# Mutating a minibinder against a CARD domain-containing protein

The starting design was a 93-residue helical minibinder, set against a helical face of a CARD domain-containing protein. All structures and outcomes here come from computational prediction, and real binding may differ.

Target: MRESFEKQKRLLHDRYGAFSMEDRRRILCYLRKKNILTYRQMERLKHELLRLESKRVQCELDGNEVQAEAVESKILKKKEQFLKVLAQNKK

Starting binder: SRKEVIKNFIEDMKKEIEKAPEKERDKLIEEKFEAFKKLLGKYVAKTKPKLAKEAIEELKKVGIDDPSALFRVIGKYAPGLVPLVWTFLAIIQ

Computed backbone of the complex, before any changes:
């Protein structure tokens, strides 16, 4: 189970990184013009991902690996949601 | 205050990015990221001068595409700035 989760996490991270920051901004710019509700959802996911990233780092610095792992699980779920919308709207 | 300088930088940057033509935004964002790192280094130099050299050297290694690295350096040397780093990153991503 842990090995499968780590492999899934690695695969998702690679897919997420395949969208450059420029590509992500381009897609978000398009959504802002064409689908404001989806744009707002993506902005919310972006803010939540940044908050979770900062929380994970805080947990790591405090030596709380159990909590850091729990936060990383939440990050994975949010990245999957974000990636789904990016893939559906790539042009 | 020293935090207010950083807050004003972020607000000004947001307005500049919003006004910039789309073609120029990627270059502008990279310039603002480097300027932000310098501002963070100045903050550490004034609040924790004995650690400033280490913090500045670690900040030089931080790339725009790795938010965890920036959070780690700031969490280590200036944890009170973490919300401002968060706000900055949300604007450029």
């Amino acid at each position: 189970m842990r090995e499968s989760f780590e492999k899934q996490k690695r695969l998702l991270h690679d897919r997420y990184g395949a969208f450059s920051m420029e590509d992500r901004r381009r897609i978000l710019c398009y959504l802002r013009k064409k689908n404001i509700l989806t744009y707002r959802q993506m902005e919310r996911l972006k803010h939540e991902l940044l908050r979770l990233e900062s929380k994970r780092v805080q947990c790591e610095l405090d030596g709380n690996e159990v909590q850091a792992e729990a936060v990383e699980s939440k990050i994975l779920k949010k990245k999957e949601q974000f990636l789904k919308v990016l893939a559906q709207n790539k042009k | 205050s020293r935090k207010e300088v950083i807050k004003n930088f972020i607000e000004d940057m947001k307005k500049e990015i919003e006004k910039a033509p789309e073609k120029e935004r990627d270059k502008l964002i990279e310039e603002k990221f480097e300027a932000f790192k310098k501002l963070l280094g100045k903050y550490v130099a004034k609040t924790k001068p004995k650690l400033a050299k280490e913090a500045i050297e670690e900040l030089k290694k931080v790339g725009i595409d790795d938010p965890s690295a920036l959070f780690r350096v700031i969490g280590k040397y200036a944890p009170g700035l973490v919300p401002l780093v968060w706000t900055f990153l949300a604007i450029i991503q």

The binder's helix 4 and helix 5 lay along the target's L50 to E60 stretch, with F71 against target E53, S54 and V57, and W86 and L89 against L50. Helix 2 and the binder's C-terminal end met a second patch around target M21, E22 and R25.

Each variant was built on and compared with the best design so far, called the reference. Mutations always refer to the binder.

## W86R

W86, in helix 5, rested against target L50 and R51. With W86R, predicted binding went up sharply.

The arginine kept both contacts and also reached target S54, packing against it and forming a hydrogen bond. Binder F71 picked up target L50 too. A slimmer side chain may fit here better than tryptophan's bulky rings. This variant became the reference.

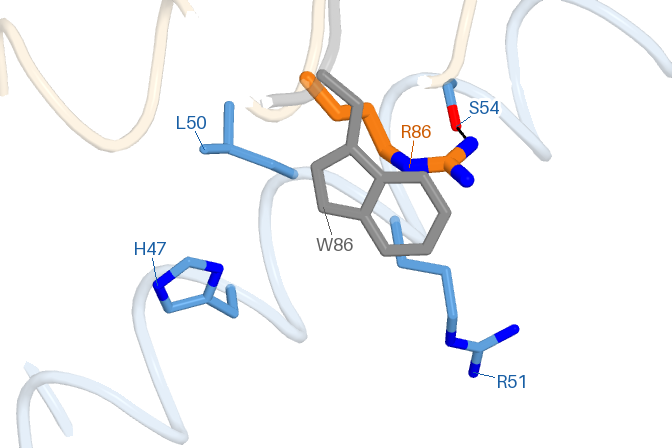
W86R beside target H47, L50, R51 and S54, with the old side chain in gray, the new one in orange and target residues in blue. Throughout, dashed lines are the polar contacts of just the one model drawn; the description keeps to bonds found in a majority of the models.

## I29E, F71L and Q93Y

I29 in helix 2 leaned on target R25, F71 covered target L50, E53, S54 and V57, and the terminal Q93 hydrogen-bonded to K46 through the backbone. Upon these three mutations, the modelled complex formed far less readily.

E29 made a salt bridge with target R25, but L71 held only E53 and Y93 merely grazed the target. Binder R86 also lost S54. Reduced packing at position 71 is a plausible cause, though any of the three could have contributed.

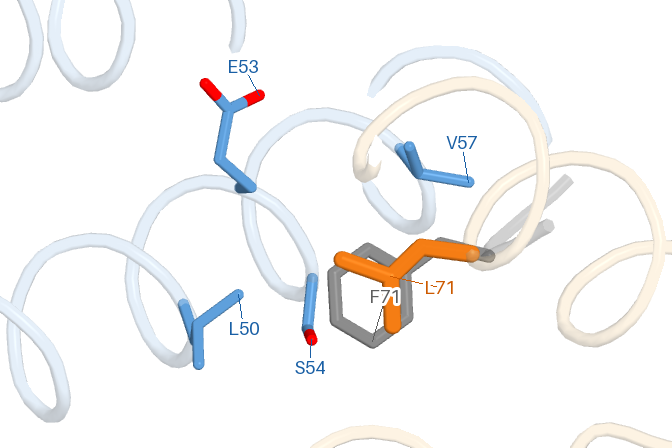
F71L with target L50, E53, S54 and V57.

## F33M and Q93H

F33, in helix 2, had no lasting contact with the target, while Q93 had its backbone bond to target K46. The pair left predicted binding about unchanged.

M33 stayed out of the interface. H93 packed against target M21 and hydrogen-bonded to R24, apparently an even trade for the old bond. Neither mutation was kept here.

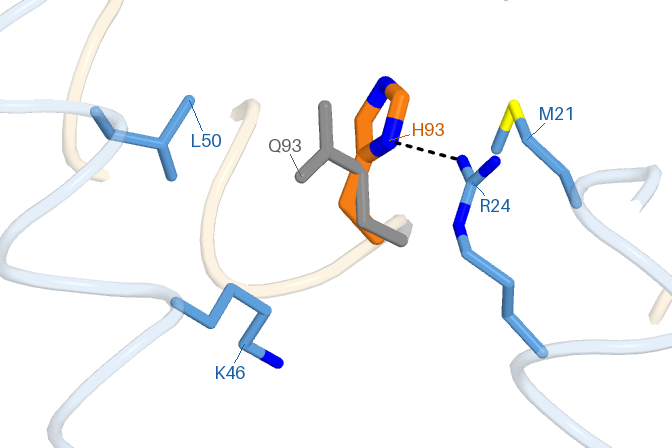
Q93H with target M21, R24, K46 and L50.

## D26N

D26, in helix 2, formed a salt bridge with target R25 but also pressed against the like-charged target E22. With D26N, predicted binding stayed put.

The neutral amide hydrogen-bonded to both residues. Relief from repulsion may have offset the lost salt bridge, and the reference kept its aspartate.

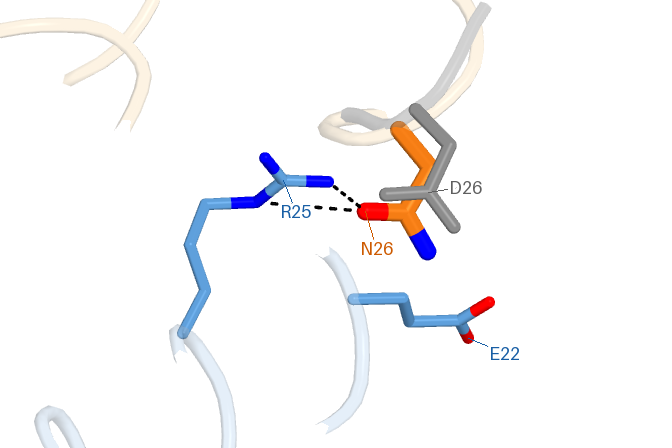
D26N with target E22 and R25.

## F71G, V82F and R86Q

F71 and R86 together covered target L50, R51, E53, S54 and V57, while V82 in helix 5 only brushed S54. Upon these mutations, the complex was predicted to form much less readily.

The variant had no reliable pose, so its contacts could not be read. Glycine removes the ring entirely and tends to destabilize helices, which may have mattered, but the three effects could not be separated.

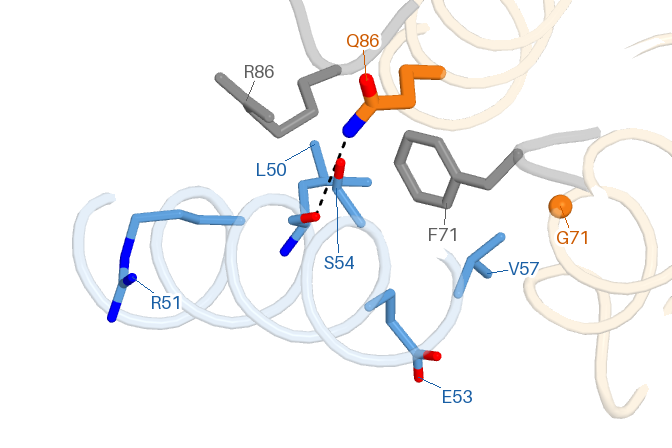
R86Q and F71G with target L50, R51, E53, S54 and V57.

## E22F and D26N

In the reference, binder E22 in helix 2 just reached target C29, and D26 sat between target E22 and R25. These mutations left the expected binding essentially unchanged.

F22 lay against target E22, R25 and R26, and N26 hydrogen-bonded to target E22. The added packing brought no evident benefit, and the pair was dropped.

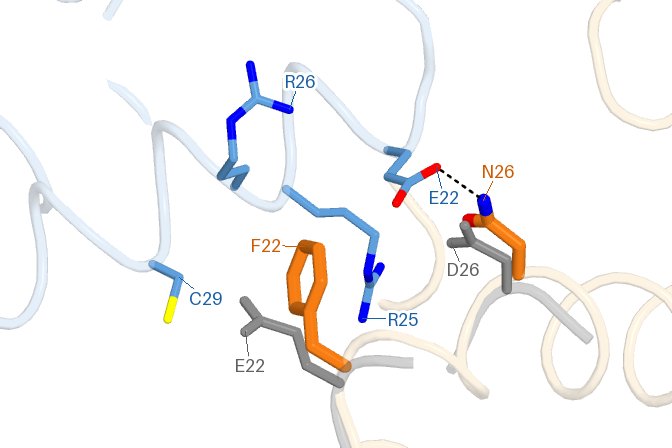
D26N and E22F with target E22, R25, R26 and C29.

## D65I, F71S and Q93V

Loop residue D65 skimmed target M21, F71 lay across the L50 to V57 stretch, and Q93 bonded to target K46. With all three replaced, predicted binding fell steeply.

No convincing pose emerged. As with the other variants lacking an aromatic ring at 71, lost packing is a reasonable suspect, though the other two mutations may share the blame.

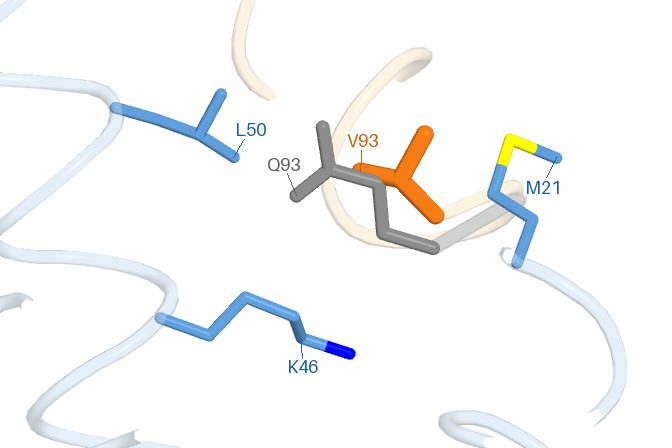
Q93V with target M21, K46 and L50, with the variant laid onto the earlier design's pose.

## P67V and Q93H

P67, early in helix 4, made no persistent target contact, and Q93 had its backbone bond to target K46. Upon P67V and Q93H, the modelled complex formed more readily.

V67 packed against target L50 and E53, while H93 again met M21 and R24. Since Q93H had brought no gain alongside F33M, the valine's added nonpolar contact is the likelier explanation, although it was not tested alone. Both mutations entered the reference.

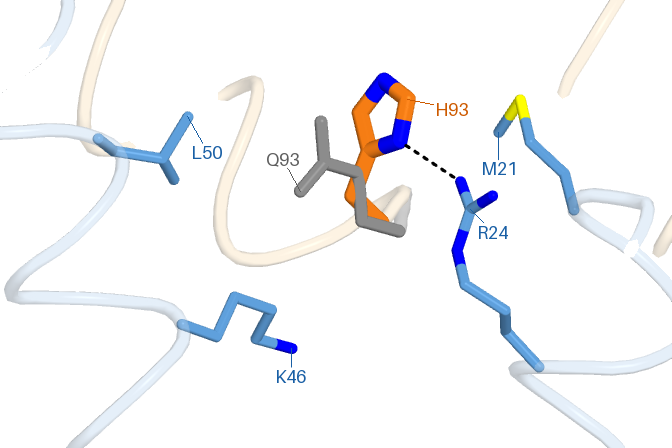
Q93H with target M21, R24, K46 and L50.

## R2E and T87Q

Neither R2 in helix 1 nor T87 in helix 5 engaged the target consistently. Mutating them left predicted binding about the same.

The new side chains made no steady contacts either, which fits the neutral result. The reference stood.

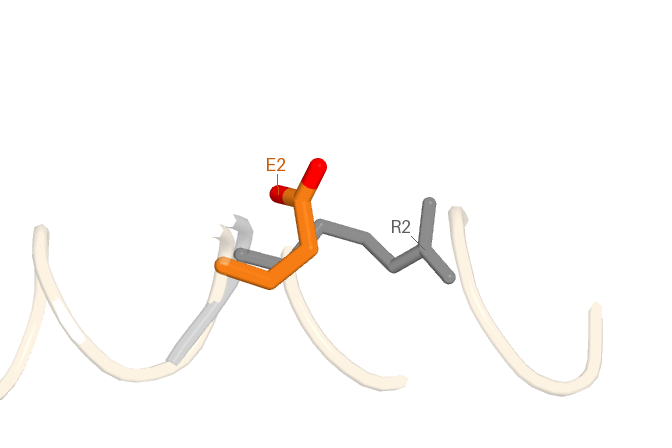
R2E, with no target residue near enough to be drawn.

## R86I

R86 packed against target L50, R51 and S54 and hydrogen-bonded to S54. With R86I, predicted binding held roughly level.

Isoleucine touched these residues only lightly, while binder A90 gained packing on target H47. The hydrogen bond thus seemed dispensable, and the earlier gain may have owed more to removing tryptophan than to adding arginine. R86 stayed.

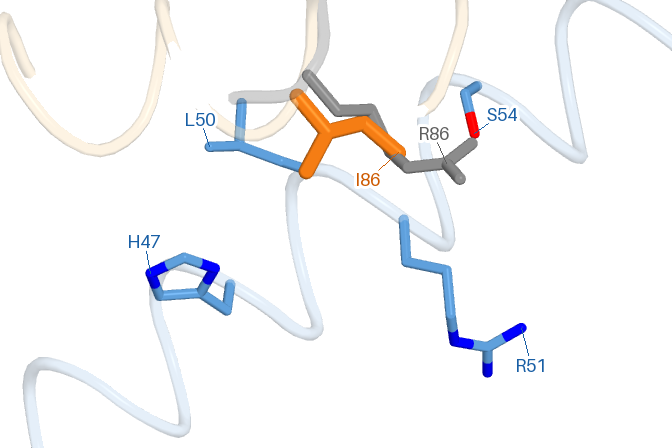
R86I with target H47, L50, R51 and S54.

## E30K, A35E and T87Q

E30, in helix 2, sat near the like-charged target E22, whereas A35 and T87 had no regular target contact. Upon these mutations, the modelled complex formed about as readily.

K30 hardly reached target E22, and the other two remained out of contact. That repulsion was probably minor, and none of the three was adopted.

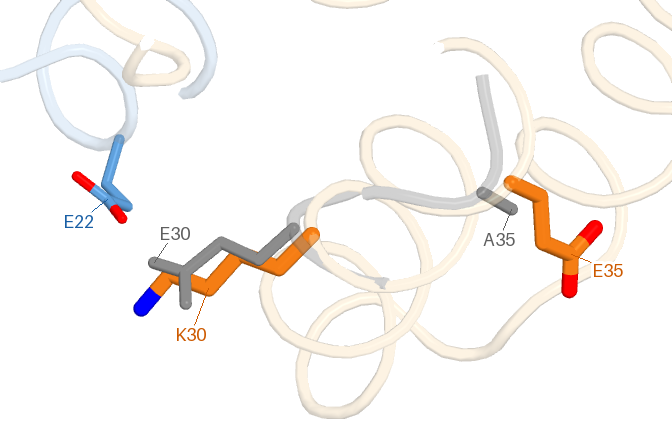
E30K and A35E with target E22.

## I29E and I92D

Both isoleucines met target R25, I29 through packing and I92, in helix 5, through a backbone hydrogen bond. Replacing them greatly weakened predicted binding.

The new acids made only glancing contacts, and binder H93 lost its packing on target M21. Although an acid might seem a natural partner for arginine, this patch may depend more on nonpolar contact with methionine and the arginine's carbon chain.

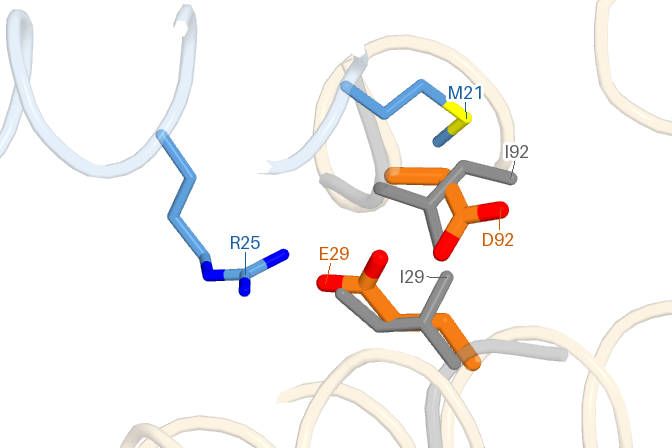
I92D and I29E with target M21 and R25.

## S68N and I92R

S68, in helix 4, hydrogen-bonded to target E53 and R56, and I92 had its backbone bond to target R25. With S68N and I92R, predicted binding went down.

N68 kept only the bond to R56, R92 made no stable contact, and binder I29 came away from target R25. A positive charge near the target's arginines may have loosened this patch, but the lost E53 bond could also have counted.

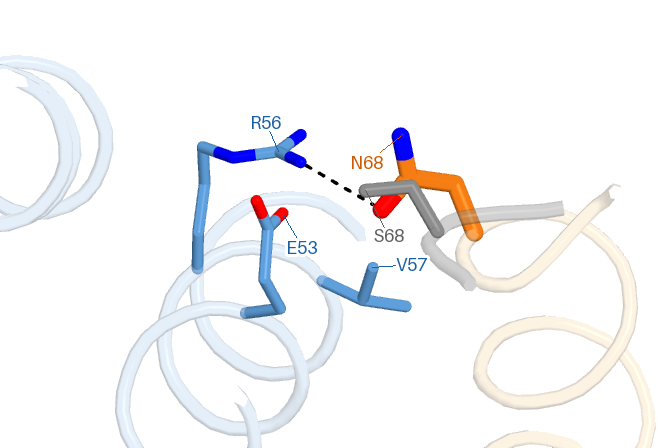
S68N with target E53, R56 and V57.

## H93K

H93 lay against target M21 and hydrogen-bonded to R24. Upon H93K, the modelled complex formed less readily.

Lysine lost both interactions and placed its positive charge near target R24, while binder I92 lost its backbone bond to R25. Repulsion probably disturbed the binder's tail, and the histidine stayed.

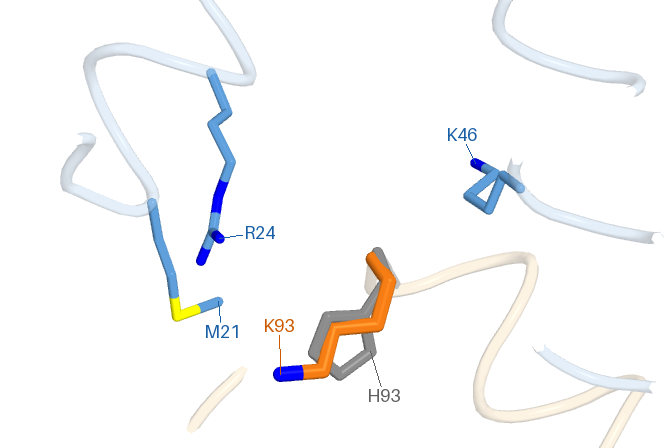
H93K with target M21, R24 and K46.

## R2E, R25Q and G63E

Binder R2 in helix 1, R25 in helix 2 and G63 in a loop all lacked steady target contacts. Together, these mutations strengthened predicted binding.

Only Q25 gained a contact, a hydrogen bond to the target's own R25. All three also made the binder more negative, which may suit this arginine-rich target. R2E had shown no benefit alongside T87Q, but no single mutation could be credited. All three were carried forward.

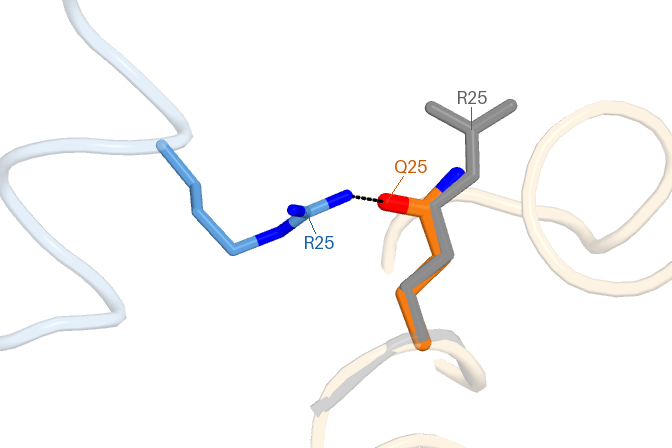
R25Q with target R25.

## F71Y and I92Q

F71 packed against target E53, S54 and V57, and I92 now touched target M21 as well as bonding to R25. With F71Y and I92Q, predicted binding dropped.

Y71 retained the packing and added a hydrogen bond to the backbone of target L50. However, Q92 kept only the backbone bond, losing M21, and binder R86 no longer packed on S54. Either mutation could have been responsible, so the reference kept both original residues.

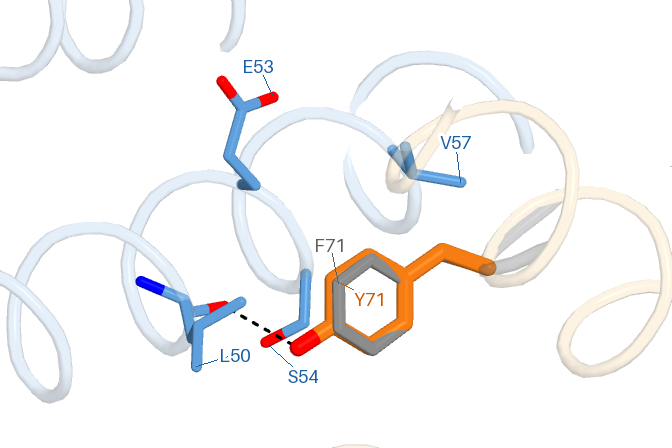
F71Y with target L50, E53, S54 and V57.

## The final design

The best design carried R2E, R25Q, G63E, P67V, W86R and Q93H. Its interface was confidently modelled, and its predicted binding was far better than the starting design's.

Final binder: SEKEVIKNFIEDMKKEIEKAPEKEQDKLIEEKFEAFKKLLGKYVAKTKPKLAKEAIEELKKVEIDDVSALFRVIGKYAPGLVPLVRTFLAIIH

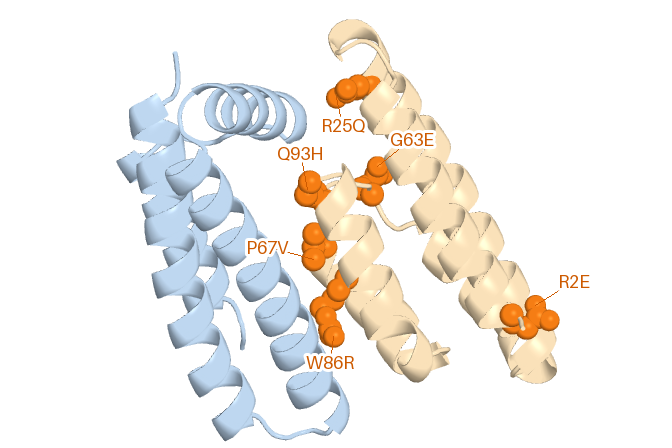
The final complex, with the target in pale blue, the binder in pale orange and side chains that differ from the start as orange spheres.

## What this target wants

Along the target's L50 to V57 stretch, the predictions favor phenylalanine at binder position 71, flanked by nonpolar V67 and L89 on target L50 and a small hydrogen-bonding S68 facing E53 and R56. At 86 they favor something slimmer than tryptophan, with arginine and isoleucine performing similarly.

Around target M21, R24 and R25, they favor isoleucines at 29 and 92 and neutral polar residues at 25 and 93, as in Q25 and H93. Positions 22, 26 and 30 tolerated the changes tried.

The predictions argue against lysine at 93, beside target R24. They also discourage replacing F71, I29 or I92, since every variant that did so fared worse, although each of those carried more than one mutation.